This minibinder was designed against a DUF1653 domain-containing protein from Clostridiaceae, and the chain shown may be only one domain of it. Each structure described here was modelled, and each verdict on binding was likewise computed from the modelled interface, never measured.

Target: MNRRIIPGGLYRHYKNKWYFVIGEARHTETDEVFVSYFPLYGEDPVLYVRPKTMFLEAIDPVNTNGLQKWRFLESDATEIDLKEKVELLHQSQVILHKMGLAIVED

Starting binder: EEEEEEEEEEEEELDEALYFALKKLLKNILKSVEKGLVSINLIRFYLDVGEEYIKKNPEKYKELIELYEELKKYYEKMKENQ

This is the structural model for those sequences.
């Protein structure tokens, strides 16, 4: 299975929380590759990093009662409907705007 | 019992709410693209969502289709420059 990090992609953590991935980041001292991402929930989302291998890893099915195999699952591999995708994108625009990374006007 | 008329009215109401939300999203992402703030991958994701919606209602929502097509033009231009 060839899993990869999709910059701008939506991912579901095995605890059933959604995250937006900004992209990959390389640690200048160790050369380790991290994934930079933030949650699409909560009032003050904070930018997180996690080693790319851990971001893409399989998890013990006991953690999810067999509901999800991956620590983070790409939205394209989930059964979310169009309405959920639109809501997640809206939330991502709000957070990106707060970070100075998106224009949100109406 | 099949409540075809009532189901169609609920579907139209849900579709209208989704239409408005998606239109707002596309307007906003286009502004960000014009400022150079958006990666080609994020644009692709927005296009994929727009395509899914438009496939359900291919002839009904002219303004949304126009926004989608404008975003697609940016995507194709950026794709050619990779």
């Amino acid at each position: 299975m060839n899993r990869r990090i999709i910059p701008g992609g939506l991912y579901r953590h095995y605890k059933n929380k959604w995250y937006f991935v900004i992209g990959e980041a390389r640690h200048t001292e160790t050369d380790e590759v991290f994934v930079s991402y933030f949650p699409l929930y909560g009032e003050d989302p904070v930018l997180y990093v996690r080693p790319k291998t851990m971001f893409l890893e399989a998890i013990d099915p006991v953690n999810t009662n067999g509901l999800q195999k991956w620590r983070f699952l790409e939205s394209d591999a989930t059964e979310i409907d169009l309405k959920e995708k639109v809501e997640l994108l809206h939330q991502s625009q709000v957070i990106l705007h707060k970070m100075g990374l998106a224009i949100v006007e109406d | 019992e099949e409540e075809e008329e009532e189901e169609e009215e609920e579907e139209e109401e849900l579709d209208e709410a989704l239409y408005f939300a998606l239109k707002k999203l596309l307007k906003n992402i286009l502004k960000s693209v014009e400022k150079g703030l958006v990666s080609i991958n994020l644009i692709r994701f927005y296009l994929d969502v727009g395509e899914e919606y438009i496939k359900k209602n291919p002839e009904k929502y002219k303004e949304l289709i126009e926004l989608y097509e404008e975003l697609k033009k940016y995507y194709e231009k950026m794709k050619e420059n990779q």

The starting design sat on the target as two helices joined by a short loop. Helix 1 ran along the target's late helix, where binder Leu18 and Leu25 packed among target Leu82, Val86, Leu89 and His90, and its far end met the target's C-terminal tail: Asn28, Lys31 and Ser32 all bonded to Ile103 or Glu105. Helix 2 lay between that same target helix and a strand region. Its Leu42 and Phe45 covered target Gly8, Leu10 and Phe20, Tyr46 sat on Leu89 and bonded to Gln93, and Glu52 paired with Lys85.

The first mutant carried K31I + S32N, both near the end of helix 1. This form of the binder was predicted to grip the target more tightly. Lys31 had packed on target Ile103 and Glu105 and formed a salt bridge with Glu105; Ile31 kept the packing and gave up the salt bridge. Asn32 kept Ser32's hydrogen bond to the backbone of Ile103 and added packing on Ala102 and Ile103. The larger amide side chain probably covered more of the tail, though the two substitutions were not separated. Both were carried forward.

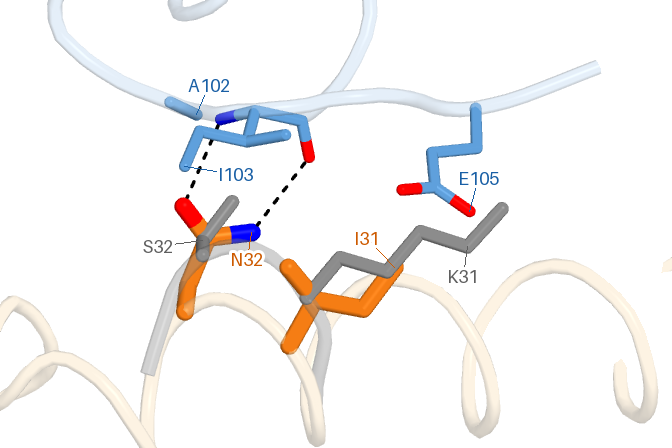
K31I + S32N beside target Ala102, Ile103 and Glu105, with the old side chains in gray, the new ones in orange and the target in blue. The close-ups each come from a single predicted structure, whose polar contacts are dashed; the text follows the consensus of the predictions, so the two can differ.

The next mutant was L37I + L42F, in the loop and at the start of helix 2. Its predicted affinity for the target was far lower than that of the working design, which stayed as it was. Ile37 packed on target Ile103, which Leu37 had only grazed, and Phe42 reached Pro7, Gly8, Phe20 and Ile22 where Leu42 had touched Phe20 alone. More contact with a worse verdict is not something the contacts explain; the bulk of the phenylalanine may have been hard to accommodate.

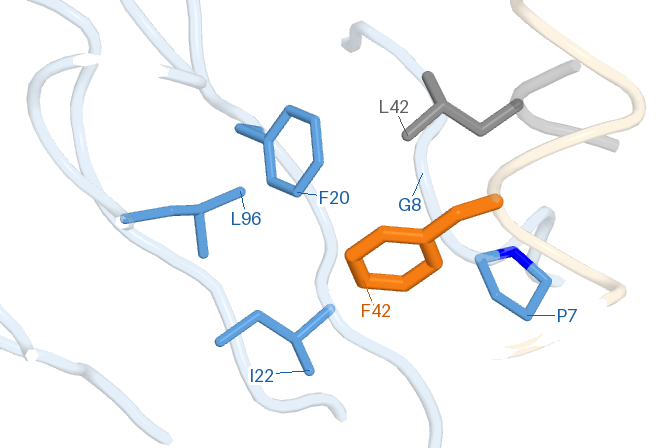
L42F with target Pro7, Gly8, Phe20, Ile22 and Leu96.

S39P changed a single loop residue between the helices. The mutant was predicted to gain affinity, and Pro39 joined the working design. Ser39 had hydrogen-bonded to the backbone of target Pro7; proline lost that bond and came only loosely near Leu96. Nearby, binder Asn41 moved from Ile6 to Pro7 and Gly8, and Leu42 picked up Ser92. The lost bond evidently did not decide the matter, and proline's stiffness may have suited the loop.

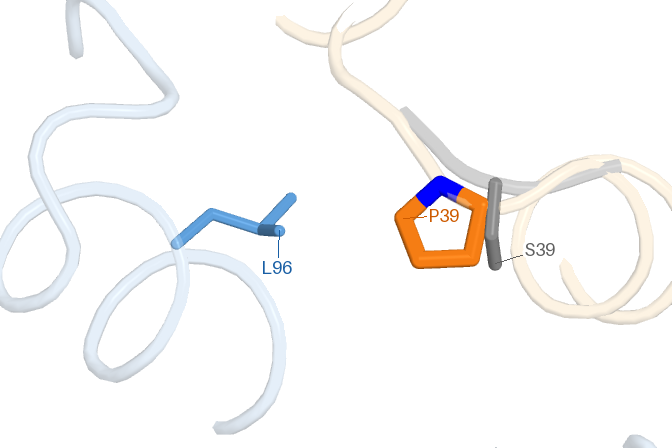
S39P near target Leu96, with the old binder laid onto the new pose.

R44K swapped one basic residue for another on helix 2. Within the binder, this substitution was not expected to alter affinity for the target noticeably, and Arg44 was retained. Neither side chain held a steady contact with the target, and the positive charge was unchanged, which probably accounts for the result.

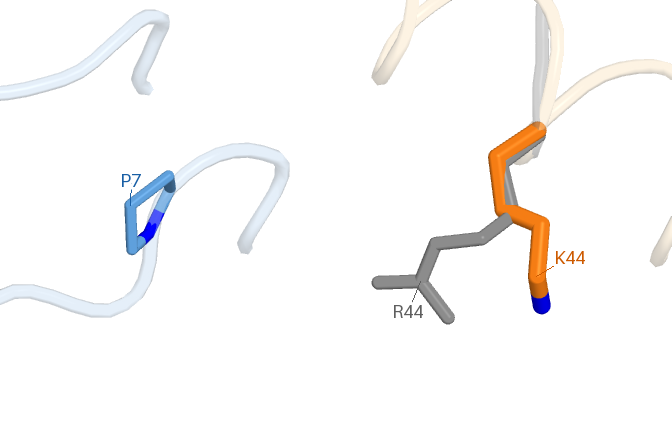
R44K, with target Pro7 drawn.

Y46D put an acid in the middle of helix 2. With it in place, binding was predicted to be much poorer, so Tyr46 stayed. The tyrosine had packed on target Leu89 and hydrogen-bonded to its backbone, and to Ser92 and Gln93. Asp46 had none of this and lay close to target Asp76, a like charge. The pose shifted, and Leu25 lost its backbone hydrogen bond to Gln93. Losing the aromatic ring and adding a repelling charge are both likely reasons.

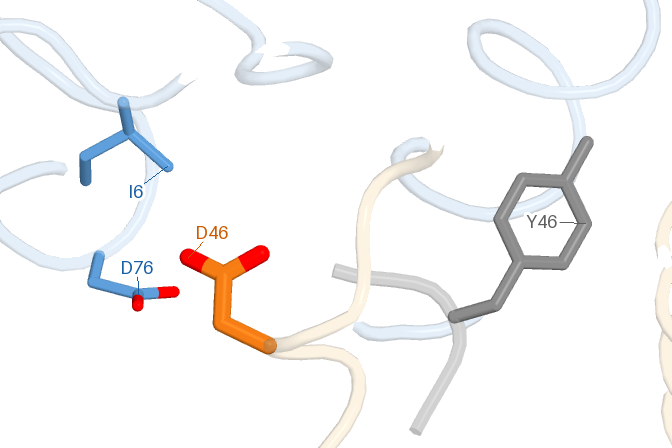
Y46D with target Ile6 and Asp76, the old binder laid onto the new pose.

Next came the binder carrying L42Q + Y53F, both on helix 2, which was modelled to outperform the working design in binding the target. Both substitutions were kept. Leu42 had packed on target Phe20, Ser92 and Leu96, while Gln42 held only Phe20. Phe53 packed on Leu82 just as Tyr53 had. Pro39 now settled on Pro7 and Gly8, although Asn28 lost its hydrogen bond to Gln93. Dropping the hydroxyl beside a greasy leucine may have helped, but the contacts do not show which substitution mattered.

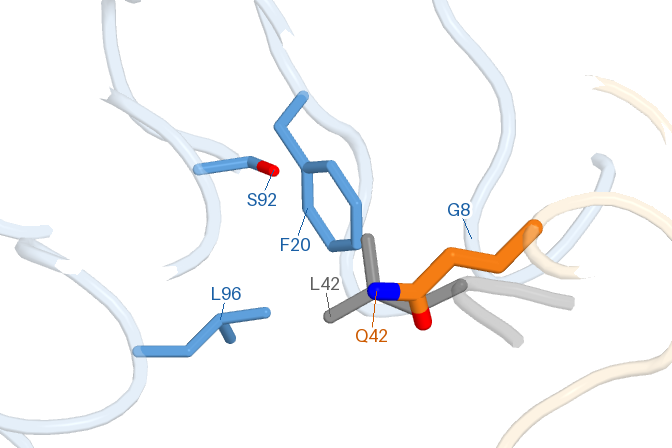
L42Q with target Gly8, Phe20, Ser92 and Leu96.

L18E + N41R altered the middle of helix 1 and the start of helix 2. This form was predicted to grip the target far less tightly, and neither substitution was adopted. Leu18 had packed on target Leu82, Lys83 and Val86; Glu18 kept only Lys83. Arg41 packed on Pro7 in place of Ile6. Leu25 also lost its contacts with Gln93. A charged side chain was probably a poor replacement for leucine between Leu82 and Val86, but the pair left Arg41's share unknown.

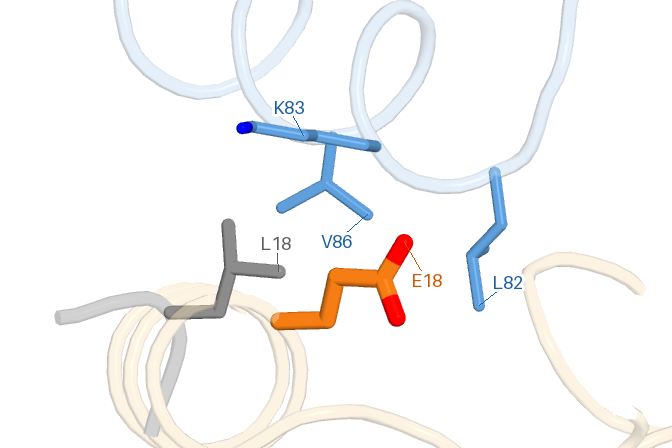
L18E with target Leu82, Lys83 and Val86.

N32V + P39F touched the end of helix 1 and the loop. Predicted affinity was far lower than the working design's, and both positions were left alone. Asn32 had packed on target Ala102 and Ile103 and bonded to the backbone of Ile103; Val32 kept only Ala102. Phe39 still covered Pro7 and Gly8 and added Phe20 and Ile22. Valine has no polar group to replace the lost hydrogen bond, a likely part of the cost, though the phenylalanine may have contributed too.

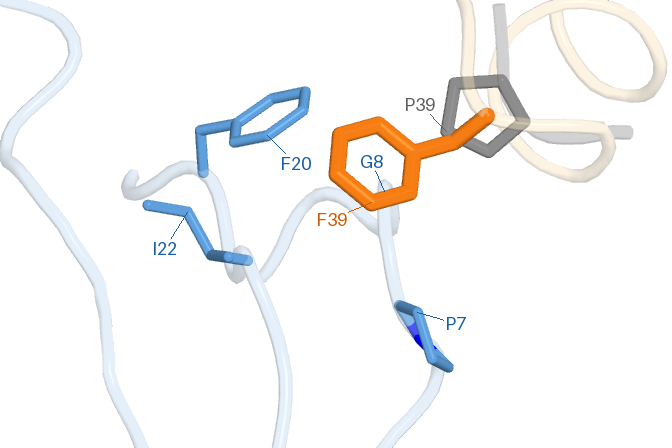
P39F with target Pro7, Gly8, Phe20 and Ile22.

L25E + I31A changed two helix 1 residues facing the target. The mutant was predicted to lose affinity, and the working design was unchanged. Leu25 had packed on target Leu89, His90 and Gln93, with a backbone hydrogen bond to Gln93. Glu25 gained a hydrogen bond to His90 but lost everything at Gln93. Ala31 kept Glu105 and dropped Ile103. Alanine is probably too small to cover the tail as isoleucine did; the two effects were not separated.

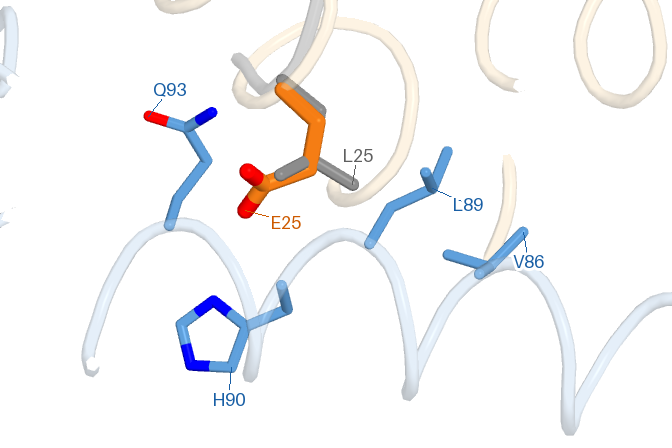
L25E with target Val86, Leu89, His90 and Gln93.

L18I + N32L replaced one greasy residue with another and one polar residue with a greasy one, both on helix 1. Within the binder, this pair was predicted to decrease affinity for the target greatly, and it was not kept. The model settled on no trustworthy placement, so there were no new contacts to compare. Leucine at 32 could not make asparagine's hydrogen bond to the tail, which may have counted, but the role of Ile18 remained open.

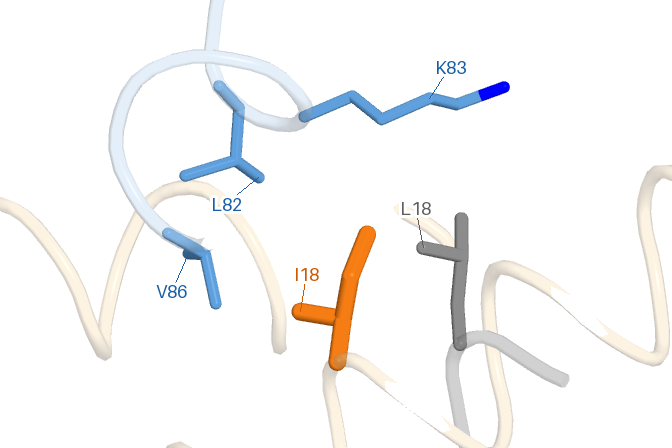
L18I with target Leu82, Lys83 and Val86.

L18E was then made alone. Binding to the target was predicted to be much poorer, and Leu18 stayed. Again the modelled pose was too uncertain to read contacts from. With no other substitution present, the verdict belonged to glutamate itself, most likely because its charge was unwelcome where leucine had packed on target Leu82 and Val86.

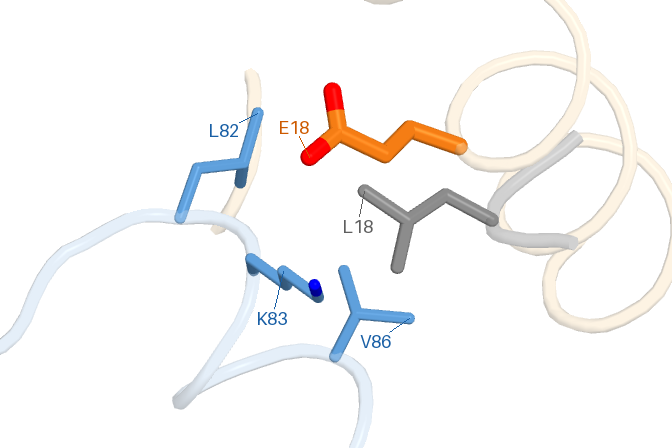
L18E as a single substitution, with target Leu82, Lys83 and Val86.

The following mutant carried I29H + Y46M, one on each helix, and was predicted to match the working design in binding the target. It was not adopted. His29 formed a hydrogen bond to target Gln93, which Ile29 had scarcely met. Met46 kept the packing on Leu89 but lost Tyr46's hydrogen bond to Gln93. Leu25 also lost its backbone bond there, while Asn28 gained one. The new polar contacts may have offset the lost ones.

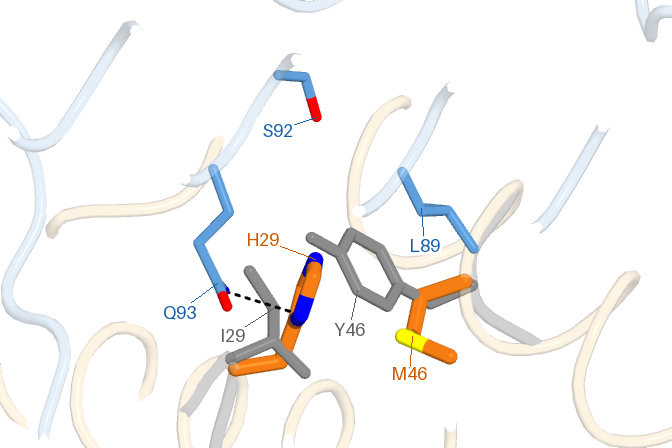
I29H + Y46M with target Leu89, Ser92 and Gln93.

L25Y + N41H came next, on helix 1 and helix 2. This form was predicted to grip the target about as tightly, and the working design stood. Tyr25 packed on target Val86 and His90, hydrogen-bonded to His90, and kept the backbone bond to Gln93, at the cost of Leu25's packing on Leu89 and Gln93. His41 packed on Ile6 as Asn41 had. Tyrosine's large, mostly nonpolar ring could plausibly stand in for leucine.

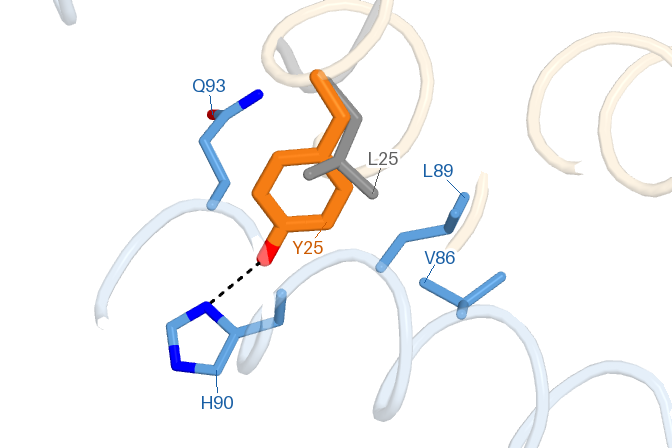
L25Y with target Val86, Leu89, His90 and Gln93.

L14M + E52K affected the outer part of helix 1 and the later part of helix 2. Predicted affinity was lower than the working design's, and both originals were kept. Leu14 had packed on target Lys83, and Met14 held nothing steadily. Glu52 had packed on Leu82 and paired with Lys85; Lys52 only skimmed Leu82. Arg44 gained a salt bridge with Asp76, which did not make up the difference. Placing a positive charge near Lys85 was probably unfavorable.

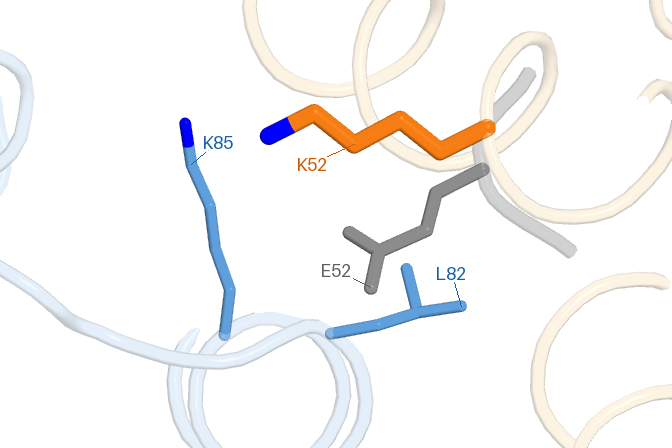
E52K, from the mutant with L14M, beside target Leu82 and Lys85.

L14T + E52K paired the same helix 2 substitution with a different residue at 14. The mutant was predicted to lose affinity, and it was set aside. Thr14 also had no steady contact with target Lys83, and Lys52 again lost the salt bridge to Lys85. The reversed charge remained the likeliest reason, but since residue 14 changed in both mutants, its share could not be ruled out.

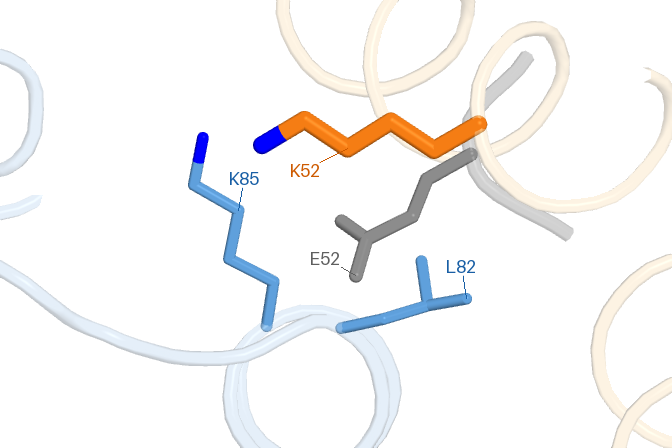
E52K, from the mutant with L14T, beside target Leu82 and Lys85.

K24R was a like-for-like swap on helix 1. Within the binder, it was not predicted to alter affinity for the target appreciably, and Lys24 was retained. Lysine had only brushed target Glu105, and arginine held no steady contact. With the charge preserved and little contact at stake, a flat result was unsurprising.

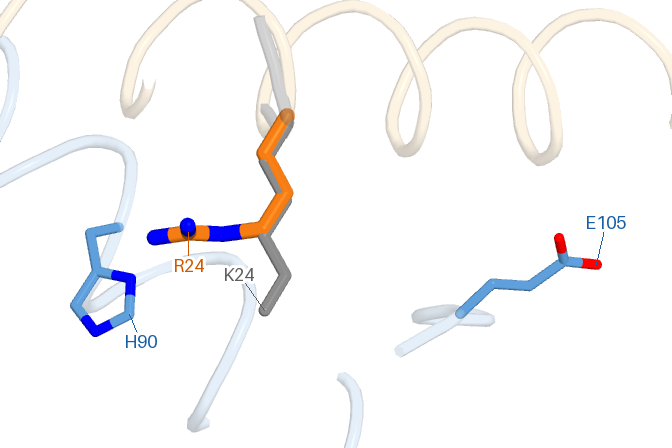
K24R with target His90 and Glu105.

N41R + K60H changed the start of helix 2 and a distant loop. With both made, binding to the target was predicted to be better, and both entered the working design. Asn41 had packed only on target Ile6; Arg41 packed on Ile6 and Gly8 and formed a salt bridge with Glu74. Gln42 now hydrogen-bonded to the backbone of Gly8. Residue 60 touched nothing before or after. The new pairing of opposite charges is the likelier source of the gain, although His60 was never tested apart.

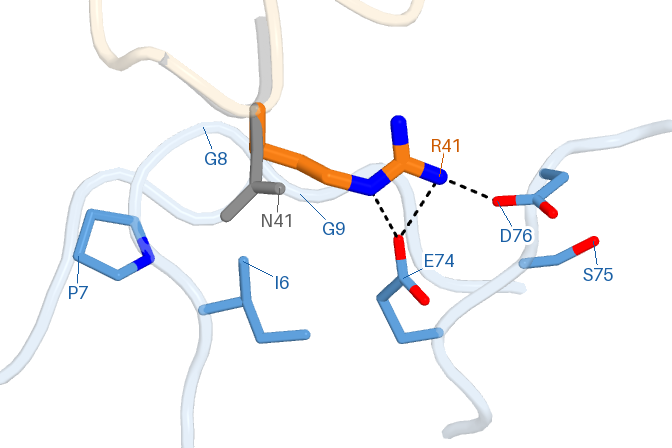
N41R with target Ile6, Pro7, Gly8, Gly9, Glu74, Ser75 and Asp76.

K56T lay toward the end of helix 2. The binder carrying it was predicted to fall far short of the working design in binding the target, and Lys56 stayed. Lysine had hardly met target Leu82, and threonine met nothing. Elsewhere, Leu25 lost its packing and backbone hydrogen bond at Gln93, and Ile31 lost Ile103. The contacts at residue 56 do not explain so large a drop.

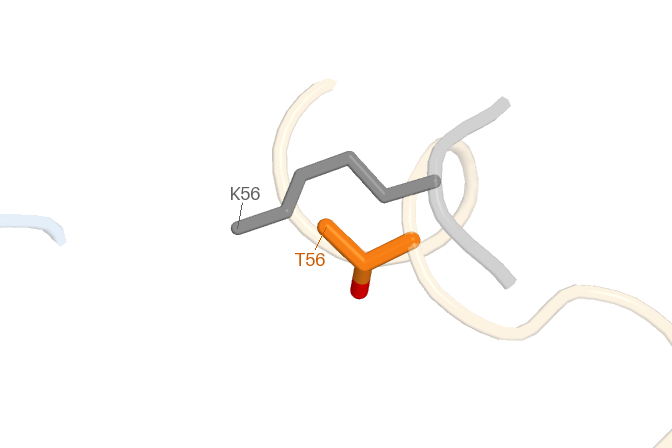
K56T with the old binder laid onto the new pose, where no target residue is close enough to be drawn.

R41H + Y46F altered two helix 2 residues. This form was predicted to grip the target less tightly, so neither was adopted. His41 kept target Ile6 but lost Gly8 and the salt bridge with Glu74, and Gln42 let go of Gly8. Phe46 packed on Leu89 and Gln93 without tyrosine's hydrogen bond. Both substitutions removed a polar interaction, which probably explains the decline, in proportions unknown.

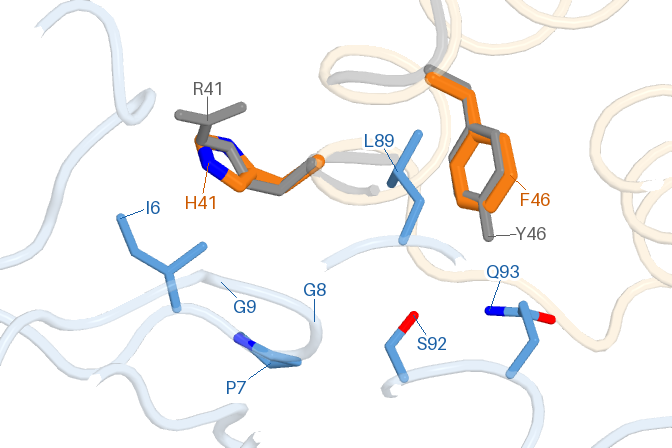
R41H + Y46F with target Ile6, Pro7, Gly8, Gly9, Leu89, Ser92 and Gln93.

The best design overall was therefore the one carrying K31I, S32N, S39P, N41R, L42Q, Y53F and K60H, predicted to bind far better than the starting binder.

Final binder: EEEEEEEEEEEEELDEALYFALKKLLKNILINVEKGLVPIRQIRFYLDVGEEFIKKNPEHYKELIELYEELKKYYEKMKENQ

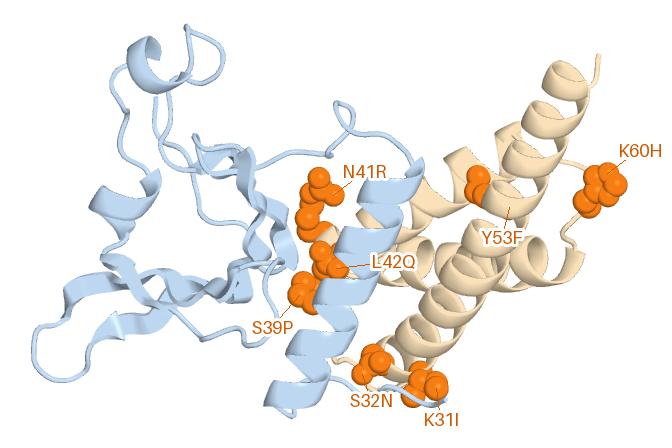
The whole final complex, with the target in pale blue, the binder in pale orange and the side chains that differ from the start as orange spheres.

Taken together, the predictions favored a greasy core along the target's late helix, with polar and charged groups placed around it. Residue 18 carried much of that core: leucine suited target Leu82 and Val86, glutamate alone was heavily penalized, and isoleucine failed in company with N32L. Residue 25 wanted a sizeable, largely nonpolar side chain, leucine or perhaps tyrosine. Residue 46 needed to cover Leu89 without a negative charge near Asp76; tyrosine also bonded to Gln93, and methionine held level only alongside I29H.

Around the core, the predictions favored charges opposite to the target's: an acid at 52 for Lys85 and, probably, arginine at 41 for Glu74. At the C-terminal tail they favored isoleucine at 31 and asparagine at 32, whose side chain could both pack and bond to the backbone of Ile103; greasy replacements at 32 did badly, though always with a second substitution. Proline suited residue 39, and glutamine was acceptable at 42, while phenylalanine at either position appeared only in mutants that fell far behind. Lys56 was best left alone, for reasons the contacts did not show. Lysine and arginine looked interchangeable at 24 and 44, where little touched the target.